The nanobody covered a patch of loops and neighboring helix residues on its target, a 4Fe-4S Wbl-type domain-containing protein from Actinomycetes. This surface mixed aliphatic side chains and tryptophan with polar and charged groups.

Target sequence: MSTGITSLTEAAYQGDWAPLLAESRKAPGKHWAEEARCTNQDINIFVPLCDGPHEDPEIVKQKLGASLNRPRNLCASCPLAVAARCLVESLRDDDKWGIRAGLLASERSALRTAWQKRVSEEVVQAALRGATGALGKDERDAVIARFAADPSLDPGAVARGLGVTHEYVLKLARRHRQKYRPTSAPQPSTHSADAA

Starting nanobody: QVQLQESGGGLVQAGGSLRLSCAASRSASKIILDNWYRQPPGMQRELVATIRGKGHQAYADSVKGRFTISRDRARNTVYLQMNSLKPEDTGVYYCNALMLKGGRLGLYAYWGQGTQVTVSS

Predicted complex (target, then binder):
Amino acid sequence: MSTGITSLTEAAYQGDWAPLLAESRKAPGKHWAEEARCTNQDINIFVPLCDGPHEDPEIVKQKLGASLNRPRNLCASCPLAVAARCLVESLRDDDKWGIRAGLLASERSALRTAWQKRVSEEVVQAALRGATGALGKDERDAVIARFAADPSLDPGAVARGLGVTHEYVLKLARRHRQKYRPTSAPQPSTHSADAA
Amino acid sequence: QVQLQESGGGLVQAGGSLRLSCAASRSASKIILDNWYRQPPGMQRELVATIRGKGHQAYADSVKGRFTISRDRARNTVYLQMNSLKPEDTGVYYCNALMLKGGRLGLYAYWGQGTQVTVSS
Repeated sequence: MSTGITSLTEAAYQGDWAPLLAESRKAPGKHWAEEARCTNQDINIFVPLCDGPHEDPEIVKQKLGASLNRPRNLCASCPLAVAARCLVESLRDDDKWGIRAGLLASERSALRTAWQKRVSEEVVQAALRGATGALGKDERDAVIARFAADPSLDPGAVARGLGVTHEYVLKLARRHRQKYRPTSAPQPSTHSADAA
Repeated sequence: QVQLQESGGGLVQAGGSLRLSCAASRSASKIILDNWYRQPPGMQRELVATIRGKGHQAYADSVKGRFTISRDRARNTVYLQMNSLKPEDTGVYYCNALMLKGGRLGLYAYWGQGTQVTVSS
């Protein structure tokens, strides 16, 4: 009956991101982490020595053994909305290191790969340039968000890509800006080069 | 932004020693973990040594007893002392630092560009 972070993660891994994203929205705003169980803990227990995005999680668990109990137990006691937001933030920021929502960096690598595939960058870029084609809900939302954030994009092209009128695409961008007061830079997301 | 720069690589005969340095471009008080990795020719990068901000260390089995990682906080520099070098230690050595993000959970990871170590027989 109850939905835990493991259940949300499993659905996400299989392509159903809606439950995880919905739960994360129950912890809104910039103070969302004040109830996190890692608050006031030694951060080092969440950064195990041999863990990393390129490691085999089964080998990491074998090497670390019982030392993982404390950080995992703390994350397991975290309110579900906070744990979900913690995980979603790590995916949005492409945060590759440390334990988030009870998951090792090495365990999150597959989830990060699935996150990146939820939105086809090729399809989004084609739509921004006016190419018509099928867009999933997440891809449509991404096109709107990028258009709202970048005034150099051609509204006529974006309208064609979304299959809406020029006037309506401008309305969508205004609604997006009002809903999401921007304080962050556009998402250039070229973080993979850091792995060299 | 923090930049890391490795130095101290070179050509050395088997049995010899080298000391690698990894200098940070500025003070980074939020460093949680520093690592040395190496990439042997034609192989994947592998962890060699790691040191926490509080000094705890770990080593790959292949270098244990021969290599020592250390930190000089005043110079923002991490060292790898490599003794009793073997041809198998040949590769590009990279330093890596994990830093706590400011008012957010999570970590930034920074990498140096690498320094070549070649051990001849």

Residues are numbered sequentially along each chain, without an antibody numbering scheme. At the start, the binder's CDR1 lay against target V47, CDR2 against target N44, V47 and L49, and CDR3 across a region that included target I43, D93, D95 and W97. All structures and outcomes here are predictions, with no binding measurements to support them.

## Mutant 1: L98→F

Binder L98, in CDR3, rested against target W97. With phenylalanine there, the mutant scored far below the starting design and could not be placed reliably on the target. The larger, stiffer ring may have lacked room beside the tryptophan.

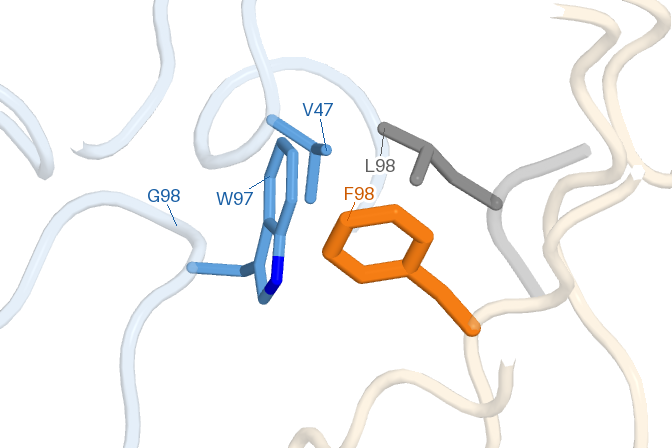
L98→F near target V47, W97 and G98, with the old side chain gray, the new one orange and target residues blue. Each close-up shows one of several predicted models, with close polar atoms joined by dashes; some don't hold up in repeat predictions, and the text doesn't count them.

## Mutant 2: K101→R/R104→K

In CDR3, K101 formed salt bridges with target D93 and D95, while R104 grazed target E89. Exchanging the two was predicted to be strongly deleterious, and the starting design was kept. No dependable binding geometry emerged. Since charge was conserved, side-chain shape probably mattered at one or both positions.

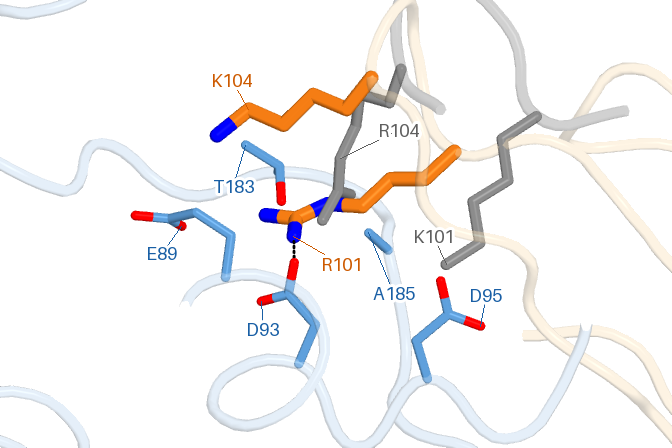
K101→R/R104→K with target E89, D93 and D95.

## Mutant 3: R52→N

CDR2 residue R52 hydrogen-bonded to the backbone of target N44 and V47 and lay against N44 and L49. Asparagine was predicted to strengthen binding, and this mutant became the running best. N52 retained only the contact with target L49, but the binder shifted and its K54 gained a salt bridge to target D42. The shorter side chain may have let CDR2 settle more favorably.

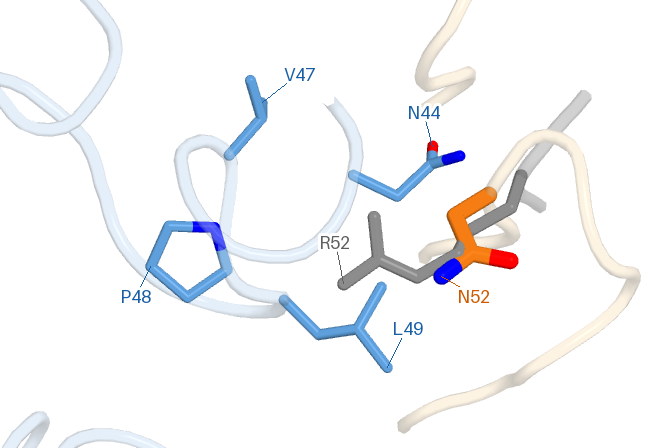
R52→N beside target N44, V47 and L49.

## Mutant 4: L107→D/Y110→R

In CDR3, L107 touched target V47 and W97 and made a backbone hydrogen bond to D95. Binder Y110 contacted and hydrogen-bonded to target H191. The double mutant was a much poorer predicted binder than the running best and had no trustworthy placement. Burying aspartate among nonpolar groups was a plausible cost, although neither replacement was tested alone.

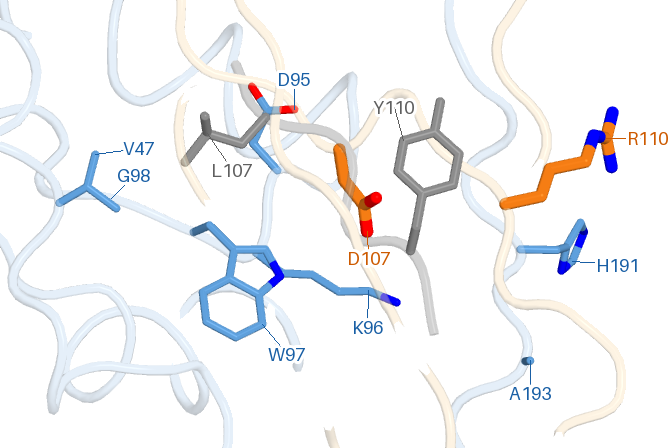
L107→D/Y110→R with target V47, D95, W97 and H191.

## Mutant 5: I32→L/N96→G/L100→F

CDR1 residue I32 met target V47, while in CDR3 N96 brushed target W97 and L100 met target I43. Together, the replacements were predicted to weaken binding greatly and were dropped. The model left the binder's position uncertain, so contacts could not show whether altered packing or a more flexible backbone was responsible.

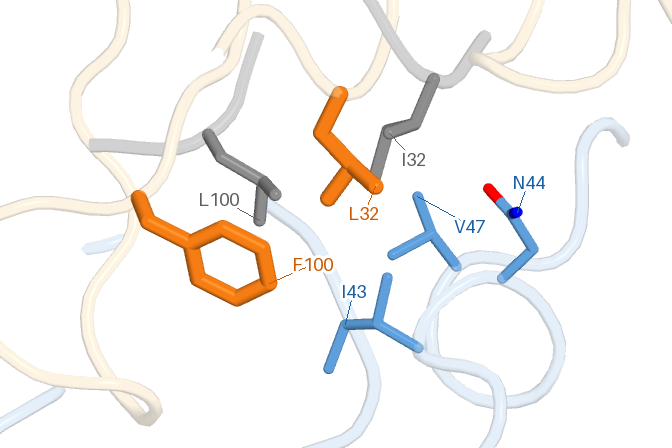
I32→L and L100→F near target I43, N44 and V47.

## Mutant 6: A109→D

A109 in CDR3 sat against target W97. Aspartate was predicted to be neutral and was not carried forward. It kept that contact and added a hydrogen bond to the tryptophan, but binder L33 and L100 lost touch with target V47 and I43, respectively. The gain and losses may have cancelled.

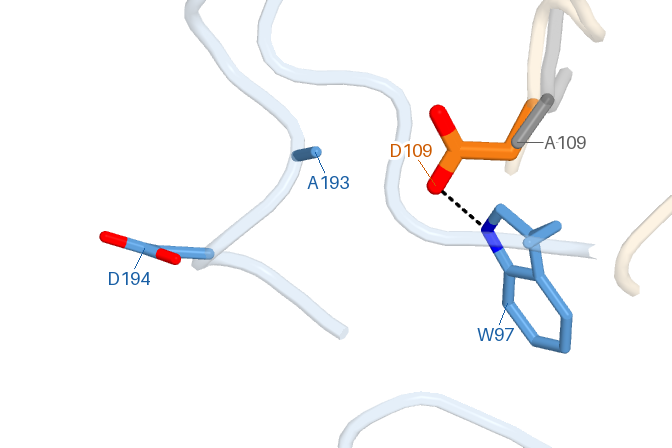
A109→D with target W97, A193 and D194.

## Mutant 7: K54→P/N96→G/Y110→R

K54 supplied the CDR2 salt bridge to target D42. In CDR3, N96 lightly touched target W97 and Y110 hydrogen-bonded to target H191. This mutant scored far below the running best, with no convincing docked arrangement. Proline could not have kept the salt bridge, but both other replacements had also appeared in poor mutants, leaving the cause unresolved.

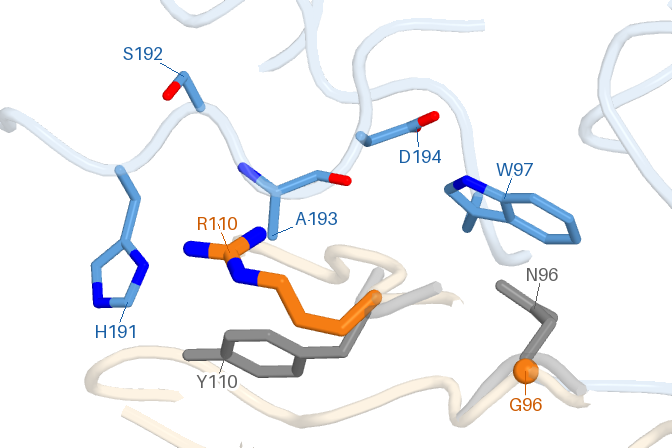
Y110→R and N96→G, overlaid on the earlier design's pose, near target W97 and H191.

## Mutant 8: I32→V/L33→R/L107→I

I32 and L33 in CDR1 and L107 in CDR3 all contacted target V47, and L107 also reached target W97 and D95. The combination was predicted to be beneficial and became the running best.

In a shifted pose, binder R33 lay along target L49 and hydrogen-bonded to the backbone of P48 and D51. Binder V32 touched target I43 and V47, while I107 kept the nonpolar contacts of L107 without its backbone bond. Binder G53 gained a backbone hydrogen bond to target N44. Any of these changes could have contributed.

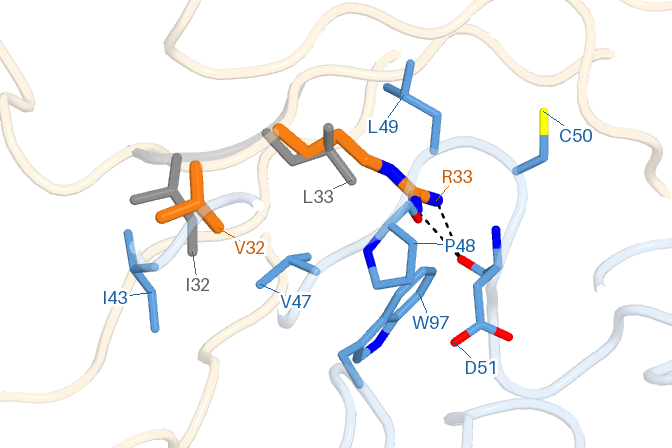
L33→R and I32→V near target I43, V47, P48, L49 and D51.

## Mutant 9: R33→L

This replacement restored leucine in CDR1, where R33 had bonded to the backbone of target P48 and D51. It was predicted to weaken binding, so arginine stayed. The pose moved and L33 touched only target V47, although binder L105 gained a backbone hydrogen bond to target R100. The isolated reversal suggested that position 33 benefited from hydrogen bonding, which leucine's side chain cannot provide.

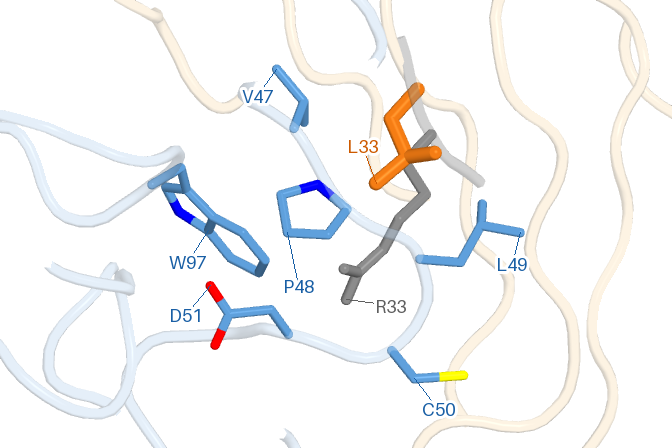
R33→L beside target V47, P48, L49 and D51.

## Mutant 10: K54→N

K54 in CDR2 paired with target D42. The asparagine mutant scored about level with the running best and was not kept. N54 hydrogen-bonded to target D42 and N44 and rested against the latter, apparently compensating for the lost salt bridge.

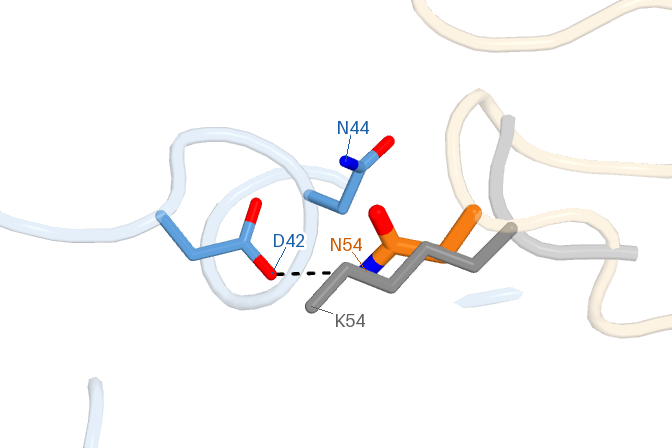
K54→N with target D42 and N44.

## Mutant 11: A58→V

CDR2 residue A58 lay against target L49. Valine gave a poorer predicted binder and was discarded. It touched target C50 as well as L49, so the contacts did not explain the decline. Its branching close to the backbone may have fitted awkwardly.

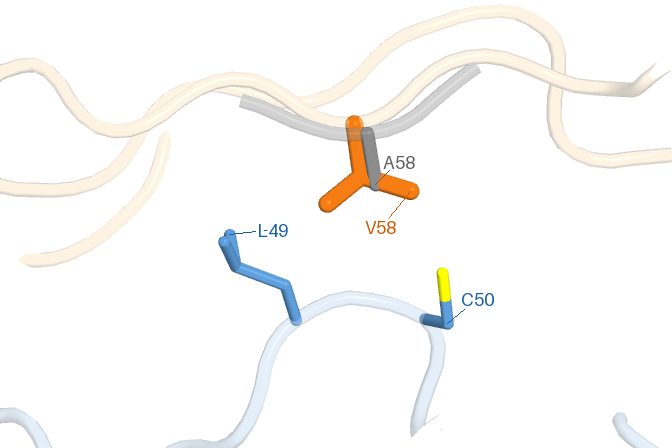
A58→V beside target L49 and C50.

## Mutant 12: R33→Q

Glutamine replaced the CDR1 arginine that engaged target P48, L49 and D51. Predicted binding was essentially unchanged, and R33 was retained. After a shift in pose, Q33 still touched target L49 and hydrogen-bonded to the backbone of V47. Alongside the leucine result, this implied that bonding to the loop's backbone mattered more than positive charge.

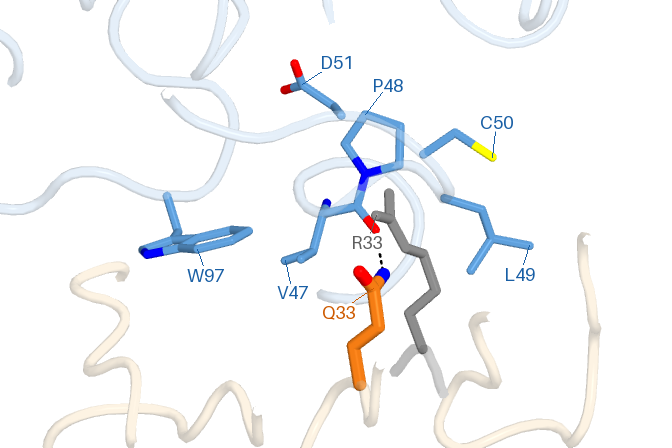
R33→Q near target V47, P48, L49 and D51.

## Mutant 13: A58→R/Y108→F

A58 in CDR2 contacted target L49, whereas Y108 in CDR3 had no consistent partner. The pair of replacements scored far below the running best. R58 still met target L49, and F108 skimmed target D93 and D95. Binder G53 lost its bond to target N44, while binder K101 and L105 gained polar contacts with target D93 and R100, respectively. These mixed changes offered no clear explanation.

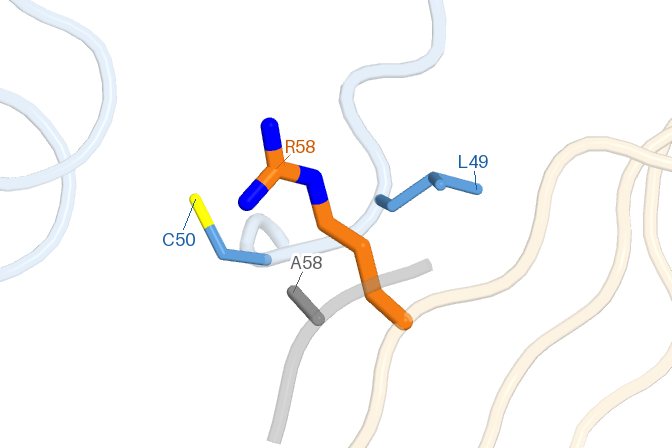
A58→R with target L49 and C50.

## Mutant 14: L105→F

L105 in CDR3 leaned on target C38. Phenylalanine was predicted to be neutral, leaving the running best unchanged. The ring contacted target R100 instead, perhaps an even trade.

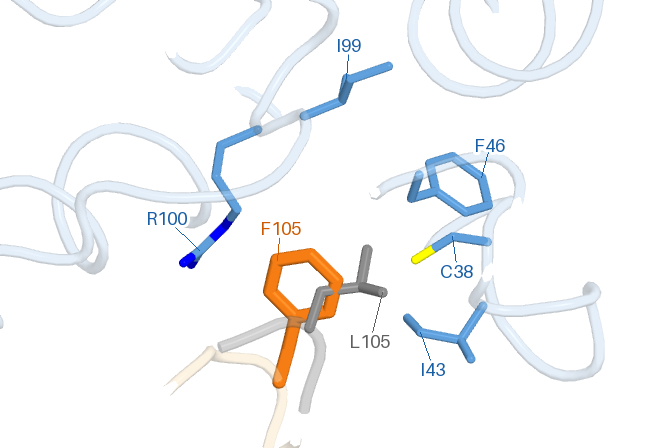
L105→F among target C38, I43, F46 and R100.

## Mutant 15: A58→Y/A109→D

A58 in CDR2 and A109 in CDR3 touched target L49 and W97, respectively. The double mutant scored above the running best and succeeded it. Y58 spanned target L49, C50 and K63, and D109 added a hydrogen bond to target W97. As the pose shifted, binder R33 and T50 gained hydrogen bonds to the backbone of target L49, while binder V32 lost contact with target I43.

Because A109→D alone had been neutral, the broad tyrosine ring was a plausible contributor. That test used an earlier background, however, so neither replacement could be credited alone.

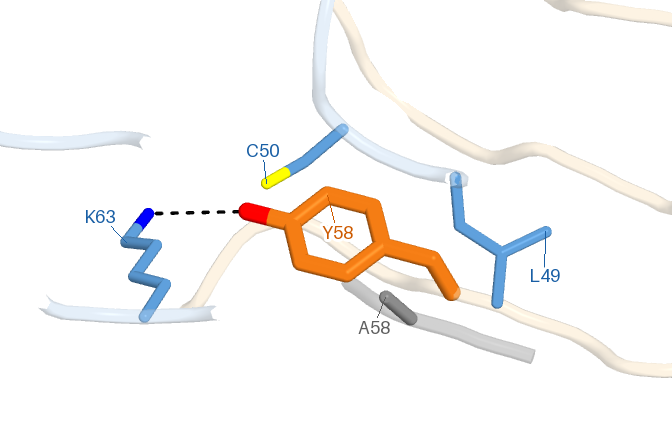
A58→Y beside target L49, C50 and K63.

## What the predictions favored

Mutant 15 was the overall best and a far better predicted binder than the starting design. It carried I32→V/L33→R/R52→N/A58→Y/L107→I/A109→D, and its interface was modelled with confidence.

Final nanobody: QVQLQESGGGLVQAGGSLRLSCAASRSASKIVRDNWYRQPPGMQRELVATINGKGHQYYADSVKGRFTISRDRARNTVYLQMNSLKPEDTGVYYCNALMLKGGRLGIYDYWGQGTQVTVSS

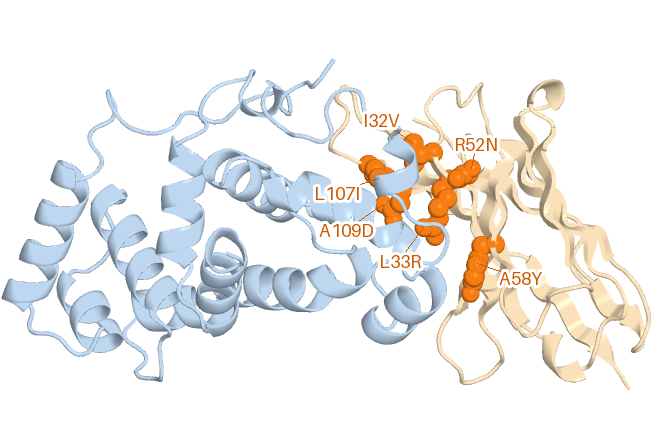
The final complex, with the target pale blue, the binder pale orange and side chains that differ from the start as orange spheres.

The predictions favored aliphatic side chains at binder positions 32, 98, 100 and 107, covering target I43, V47 and W97. Along the target loop from V47 to D51, they favored a hydrogen-bond donor such as arginine or glutamine at binder position 33, asparagine over arginine at 52, and tyrosine at 58 when accompanied by aspartate at 109. Binder position 54 accepted lysine or asparagine opposite target D42, and position 105 accepted leucine or phenylalanine.

The clearest binder residues to avoid were phenylalanine at 98, leucine at 33 and valine at 58. The K101/R104 exchange and combinations containing D107, R58, P54, G96, F100 or R110 were also strongly disfavored, although their individual effects remained unknown.